# Fitting a minibinder to the Gp84 C-terminal domain-containing protein of phage phiJL001

How can a small helical protein grip a surface where greasy side chains sit among charges and exposed backbone groups? Nonpolar atoms gain from being covered, while polar atoms that lose their water need a new partner. This is the problem posed by the site on our target, the bacteriophage phiJL001 Gp84 C-terminal domain-containing protein. All structures and binding outcomes here come from computation, and none has been measured.

Target sequence: MSRVEIYTVTYDFNRWYYTSADDPHVENVVTWRPVPIRRSGVELQSNPEAGEFEIKVPLDLEFLELFRVSPPSGMVTLLCQSFDSATPGQKSVVFKGSIINVTWGLESATILCESSSQAIRRMGLRRNYQYGCPHMLYGGECRVNRNDFLTTGSASNVTGTSVDLIAAAGKPDDWFAGGYIEYTHSELQTVERISVGSSVGASGTLNLFSYPVGLIGGAEVRAYAGCNRTIQECTDKFNNTENYGGMPFIPSKNPFGSDPLY

Starting binder, 86 residues: GGMTREEFLEYFYEELKEYLGDVITFEEFKEMLEVAKNDKERLEELLSKFTEEQIDQLIRILQKMIFISDDDEIINEADLIVDYIN

Modelled complex:
Amino acid sequence: MSRVEIYTVTYDFNRWYYTSADDPHVENVVTWRPVPIRRSGVELQSNPEAGEFEIKVPLDLEFLELFRVSPPSGMVTLLCQSFDSATPGQKSVVFKGSIINVTWGLESATILCESSSQAIRRMGLRRNYQYGCPHMLYGGECRVNRNDFLTTGSASNVTGTSVDLIAAAGKPDDWFAGGYIEYTHSELQTVERISVGSSVGASGTLNLFSYPVGLIGGAEVRAYAGCNRTIQECTDKFNNTENYGGMPFIPSKNPFGSDPLY
Amino acid sequence: GGMTREEFLEYFYEELKEYLGDVITFEEFKEMLEVAKNDKERLEELLSKFTEEQIDQLIRILQKMIFISDDDEIINEADLIVDYIN
């Protein structure tokens, strides 16, 4: 008998199923597909400064696309379970939490996760942000066409997590914050996506959440504008008020009483 | 002291009921979890009471339960139901 580990990634109504075992795991109508996953060990769980839970995955896993589009209002969750191959109905939870960051390496992506316990505590401290738009920017509910908010140009001054895109100069500051860039990795020839944390309107400088692996000077970069999830920005920047999914006003009664801590 | 299984399930049943009204009873909600592993015919019968729009809300409640619960059995049962619906 051997231990099998399965990984289920969930975002809204989408689920992705993987196993680190050599053979697929089939249960009900779903199959956990074998992929080479490495995860953090027990020592990282005892050291909160080393992060909560990390996995390294192949660059081509489908759920990675979620982190190349603006973050959803909902969480992308990860459930890691283990079981003895002889008794698959007796699963133990190895880790349960949310994916908070993806770092793109040359051969693998590193997925940083926060435990559900930590997320629940943090959400309690950030209650006033619950009423922003929950829709994925440029997604089916938002309905904004990302090509209407595309700026294409050549990368320059690629330094650390910063890149200049002269074509992006002249936009307001933070026009691209909450958006992302796309480019082709110079060696792997894969399309890479990295979220933008801030942008400097005067220079077209884009400050990214992670190092843009494989981005070289002169490469074509596609930058898609971001959204701060407020009704004001949805209206003024995107002219998209009719599809805004948040609450424009804080209710006079706390809705938390009917909704559990999450 | 944390919540018992019944207390936990009743809490989320009340949330489901707020969204959907009386689609199923609390006993049927509990049964849905109890049969998830071993009685797919009964699970399907219980799920057939929901419209497609109502299924979306059921999925959201089940996903909250998976995220919040510290009970491996509840997590496994809820996860199986979500997988079955997909």

The binder meets the target mainly through its fourth and fifth helices and the loop between them. Each candidate carries one or two substitutions and is compared with the parent, the best design up to that point.

## 1. What does Ile75→Met do in the binder's fifth helix?

Computed binding goes down sharply. In the parent, Ile75 rests against Leu79, Val93 and Lys96 on the target's strands, whereas the methionine candidate cannot be placed on the target reliably. Both side chains are nonpolar, so shape is the likely issue: compact, branched isoleucine may fit this patch in a way that a longer, more flexible chain does not.

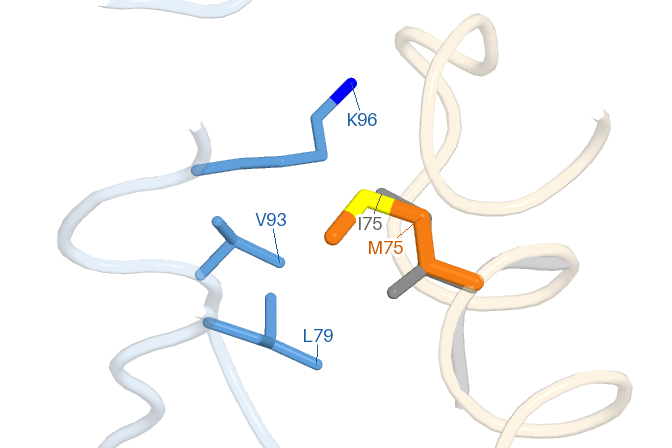
Ile75→Met laid onto the parent's pose beside target Leu79, Val93 and Lys96, with the old side chain gray, the new one orange and target residues blue. Throughout, dashed lines are the polar contacts of just the one model drawn; the discussion ignores those that don't recur across predictions.

## 2. How does Ile66→Thr fare in the fourth helix?

It brings a large predicted loss. The binder's Ile66 makes a backbone hydrogen bond to target Lys96, and with threonine no dependable binding arrangement emerges. Threonine has the same backbone groups, so that bond does not explain the result. Perhaps the smaller, more polar side chain gives less support to this end of the helix.

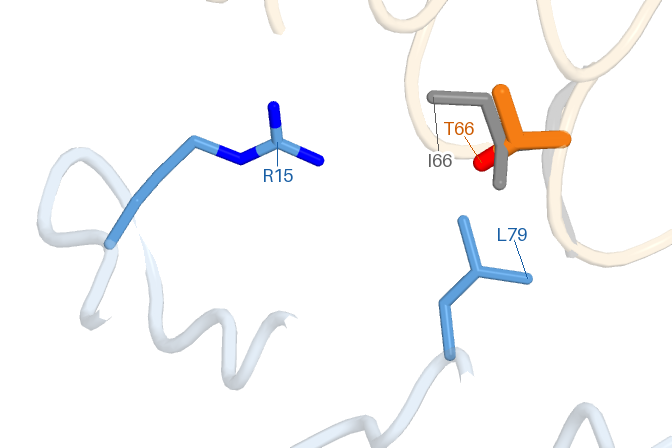
Ile66→Thr laid onto the parent's pose, with target Arg15 and Leu79.

## 3. What follows from Asp56→Asn in the fourth helix?

The candidate is a poorer predicted binder. The parent's Asp56 lies against Phe13 in a target loop. Asparagine keeps nearly the same shape and removes the charge, yet the binder's position becomes uncertain. The contact with Phe13 offers no clear reason why.

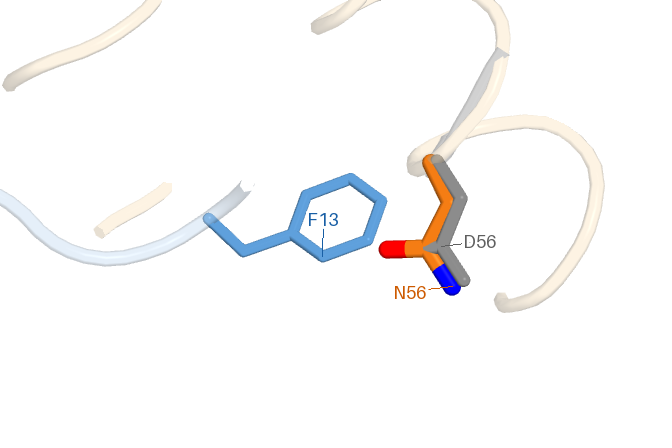
Asp56→Asn laid onto the parent's pose, next to target Phe13.

## 4. How does Arg60→Tyr affect the design?

Predicted affinity increases, and this candidate becomes the parent. Arg60, in the binder's fourth helix, forms a salt bridge with target Asp12 and leans on Phe13. With tyrosine the binder shifts, and the new residue lies against target Met136 and Glu141, hydrogen bonding to the latter.

A ring tipped with a hydroxyl plausibly suits this mix of nonpolar and acidic neighbours. Since the whole binder moves, however, the gain may not come from those contacts alone.

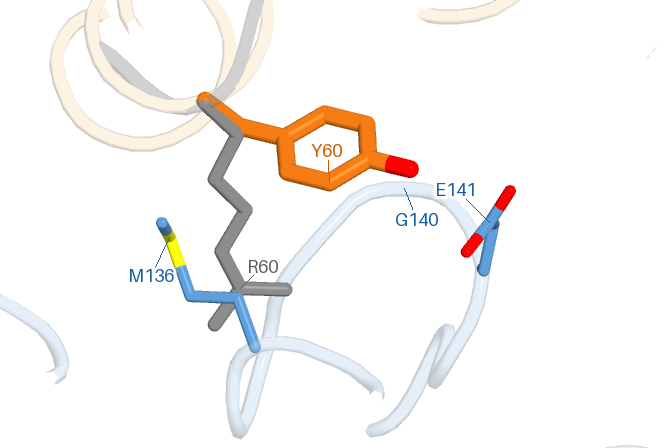
Arg60→Tyr with the old binder laid onto the new pose, near target Met136, Gly140 and Glu141.

## 5. What happens when Glu52→Asp is paired with Phe67→Tyr?

The pair is predicted to be strongly deleterious, and it leaves no well-defined complex. Both positions are in the binder's fourth helix. In the parent, Glu52 sits near the like charge of target Glu182, and aspartate keeps that negative charge.

The binder's Phe67 nestles among target Met75, Thr77, Gly97, Ser116 and Ile120, while its backbone hydrogen bonds to Lys96 and Ser116. An added hydroxyl could crowd this pocket or be buried without a partner. That makes Tyr67 a reasonable suspect, but the effects of the two substitutions cannot be separated.

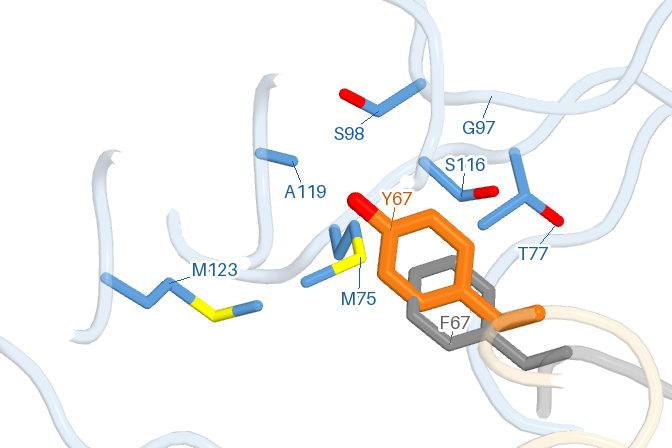
Phe67→Tyr among target Met75, Thr77, Gly97, Ser98, Ser116, Ala119 and Met123.

## 6. What is the effect of Ile68→Pro at the end of the fourth helix?

Predicted affinity decreases steeply. The binder's Ile68 only grazes target Lys96 and Ile120, yet with proline the binder has no clear seat. Proline restricts the backbone and lacks an amide hydrogen, so it may distort the stretch that presents Phe67 and the nearby backbone hydrogen bonds.

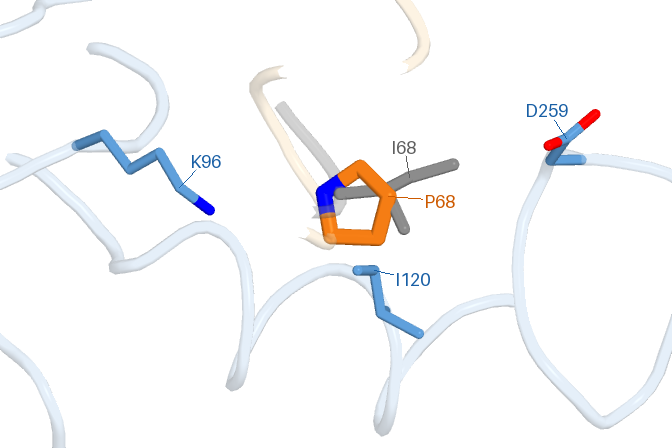
Ile68→Pro laid onto the parent's pose, with target Lys96, Ile120 and Asp259.

## 7. How does the design respond to Ile75→Tyr?

It becomes a much poorer predicted binder. The parent's isoleucine covers target Leu79, Val93 and Lys96, and the tyrosine candidate has no trustworthy placement. Flexible methionine and bulky tyrosine both reach farther than isoleucine, which suggests that this patch favors a short, branched side chain.

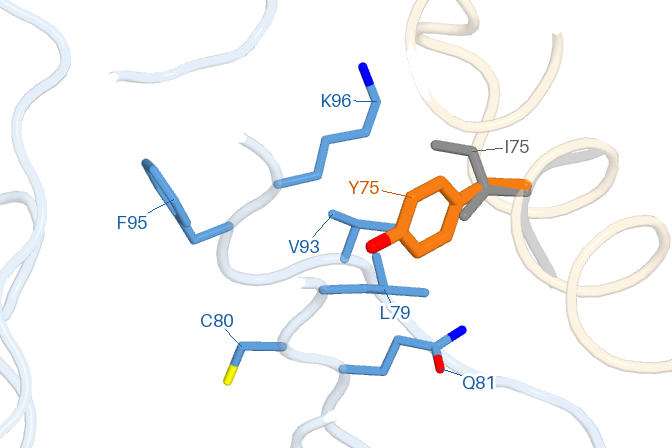
Ile75→Tyr laid onto the parent's pose, near target Leu79, Cys80, Gln81, Val93, Phe95 and Lys96.

## 8. What comes of Asn76→Tyr in the fifth helix?

The result is a heavy predicted loss. The parent's Asn76 hydrogen bonds to the backbone of target Gly89 and rests on Lys91, both in a loop. With tyrosine, the way the two proteins meet is unresolved. A small amide can bond to a backbone at close range, and a large ring probably cannot take over that role.

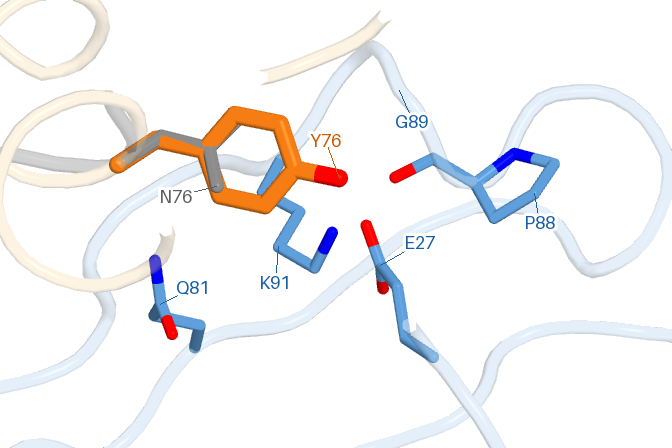
Asn76→Tyr laid onto the parent's pose, with target Glu27, Gln81, Pro88, Gly89 and Lys91.

## 9. What do Glu73→Asn and Asn76→Pro do together?

Computed binding goes down by a wide margin, and no convincing complex remains. In the parent's fifth helix, Glu73 just brushes target Gly89, while Asn76 bonds to that residue's backbone and touches Lys91. Proline removes the amide side chain and may also bend the helix. This is a plausible cause, although the substitution at position 73 could contribute.

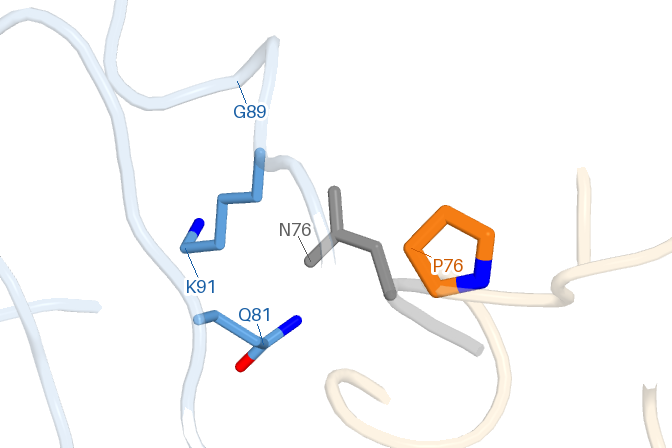
Asn76→Pro laid onto the parent's pose, beside target Gln81, Gly89 and Lys91.

## 10. How does Tyr60→Arg combine with Asn76→Glu?

This is a far poorer predicted binder, whose position on the target is in doubt. It gives up the tyrosine that touches target Met136 and Glu141, along with the asparagine that bonds to the target's Gly89 backbone.

Arginine at binder position 60 is already the less favored choice, and glutamate cannot ordinarily donate a hydrogen bond as asparagine can. Either or both may be responsible.

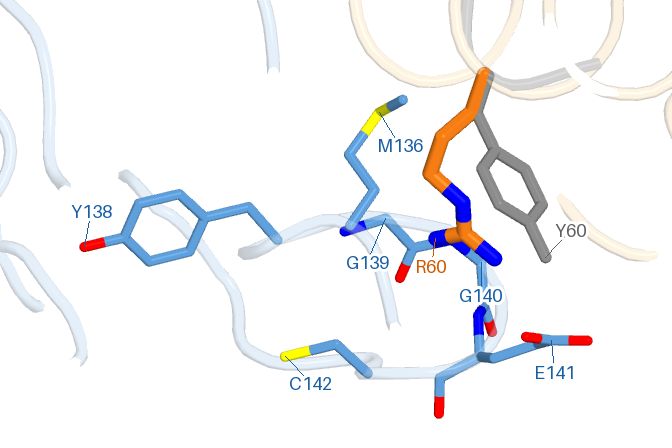
Tyr60→Arg laid onto the parent's pose, near target Met136, Tyr138, Gly139, Gly140, Glu141 and Cys142.

## 11. Where does Asp56→Lys lead?

It gives a predicted gain, and the lysine is carried forward in a new parent. Before the substitution, the binder's Asp56 touches target Phe13 and, in that pose, forms a salt bridge with Arg193. Lysine keeps the Phe13 contact and loses the bridge. The binder also shifts, bringing its Met3 against target Pro255.

Lysine's long hydrocarbon stem may suit the aromatic ring better than a short polar side chain does. Simply removing the negative charge seems an insufficient explanation, given the predicted loss with asparagine, though that was in a different parent.

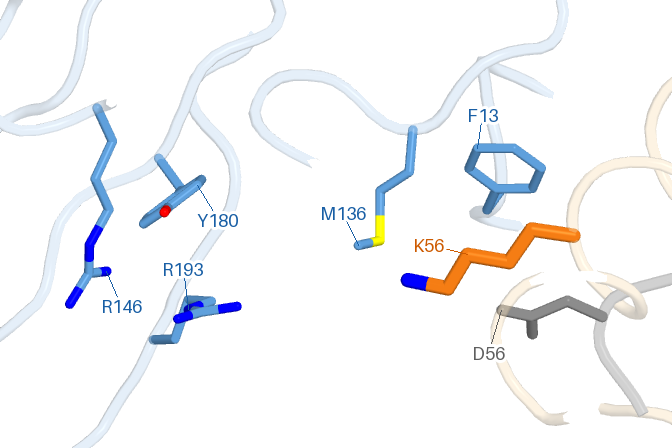
Asp56→Lys with target Phe13, Met136, Arg146, Tyr180 and Arg193.

## 12. What does Asp72→Gly do near the start of the fifth helix?

Predicted affinity decreases greatly. The parent's Asp72 lies against target Ser92 and Val93 and hydrogen bonds to the Val93 backbone, while the glycine candidate finds no definite position. Removing the side chain probably costs a foothold on this strand, and glycine's flexibility may loosen the helix too.

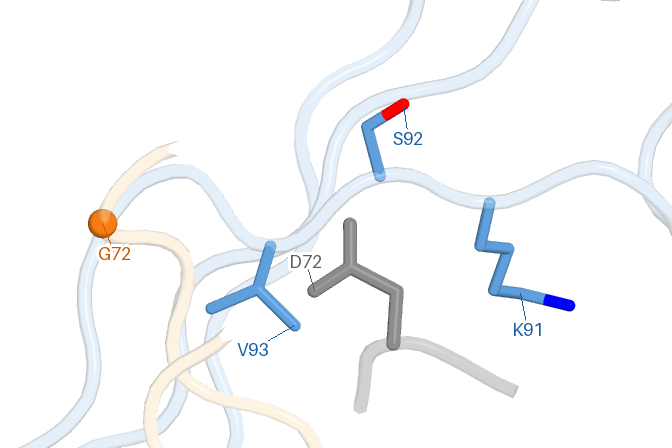
Asp72→Gly laid onto the parent's pose, beside target Lys91, Ser92 and Val93.

## 13. How does Glu53→Asp fare in the fourth helix?

It is predicted to be about neutral, so the parent is kept. Neither acid makes a lasting contact with the target, which fits a small effect from shortening the side chain. The binder does move and its Met3 leaves target Pro255, suggesting that this contact is dispensable.

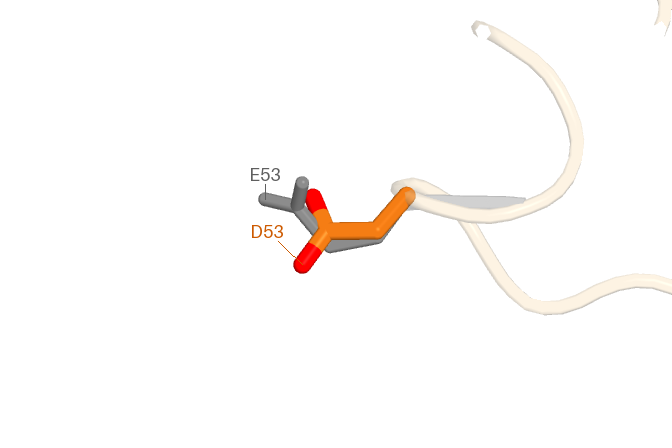
Glu53→Asp with the old binder laid onto the new pose, and no target residue near enough to draw.

## 14. What results from Tyr11→Glu together with Ser69→Ala?

Computed binding goes up, and both substitutions are kept. In the binder's first helix, Tyr11 rests on target Pro255, whereas Glu11 makes only glancing contact with Arg127. In the binder's connecting loop, Ala69 keeps the backbone hydrogen bond that serine makes to target Lys96, so the hydroxyl appears unnecessary.

The binder shifts again. Its Ile66 regains a backbone hydrogen bond to target Lys96, and its Met3 leaves Pro255. Binder Asn76 trades its Gly89 bond and its packing on Lys91 for hydrogen bonds to target Gln81 and the Lys91 backbone. This rearranged bonding may underlie the gain, but neither substitution can be credited alone.

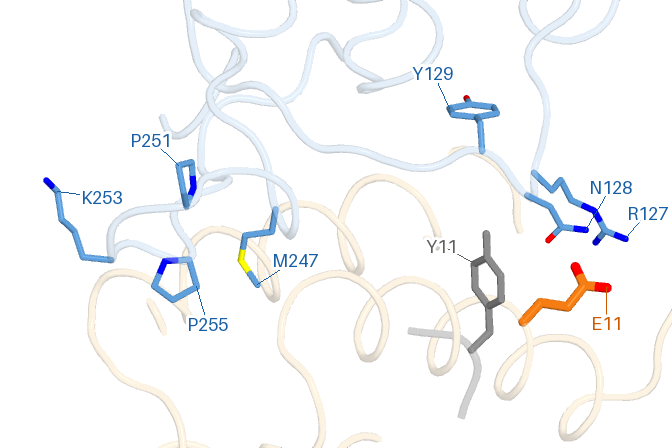
Tyr11→Glu with target Arg127, Asn128, Tyr129, Met247, Pro251, Lys253 and Pro255.

## Which design comes out best?

Candidate 14 does, carrying Tyr11→Glu, Asp56→Lys, Arg60→Tyr and Ser69→Ala. It is a far better predicted binder than the starting design, and its interface is modelled with confidence.

Final sequence: GGMTREEFLEEFYEELKEYLGDVITFEEFKEMLEVAKNDKERLEELLSKFTEEQIKQLIYILQKMIFIADDDEIINEADLIVDYIN

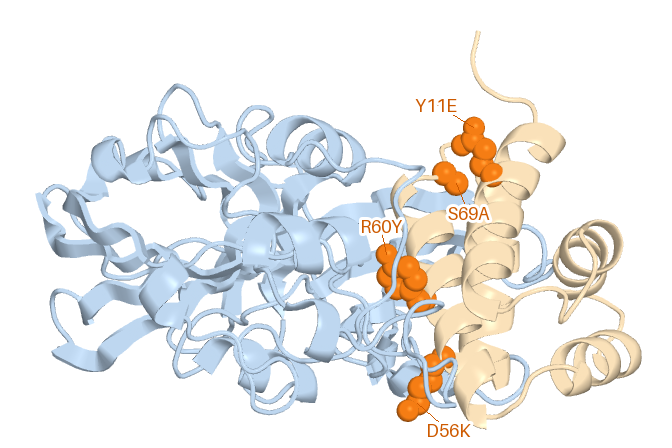
The whole final complex, with the target pale blue, the binder pale orange and the side chains that differ from the start shown as orange spheres.

## What does this target want from a binder?

The predictions favor two nonpolar anchors. Binder Phe67 fills the pocket lined by target Met75, Thr77, Gly97, Ser116, Ala119 and Ile120, and compact Ile75 covers target Leu79, Val93 and Lys96. Between them, the backbone at binder positions 66, 67 and 69 bonds to target Lys96, with isoleucine favored at 66 and 68.

Along the fifth helix, the favored polar side chains are short. Binder Asp72 bonds to the target's Val93 backbone, and Asn76 to Gln81 and the Lys91 backbone. Binder Asp79 and Asp83 form salt bridges with target Arg15 throughout the comparison of start and finish, though neither is tested by substitution.

On the fourth helix, the predictions favor lysine at 56, against target Phe13, and tyrosine at 60, which ends up against target Tyr131. They argue against longer side chains at 75, threonine at 66, proline at 68, glycine at 72 and a large ring at 76. Tyrosine at 67 and proline or glutamate at 76 also call for caution, although their predicted losses come only in paired substitutions.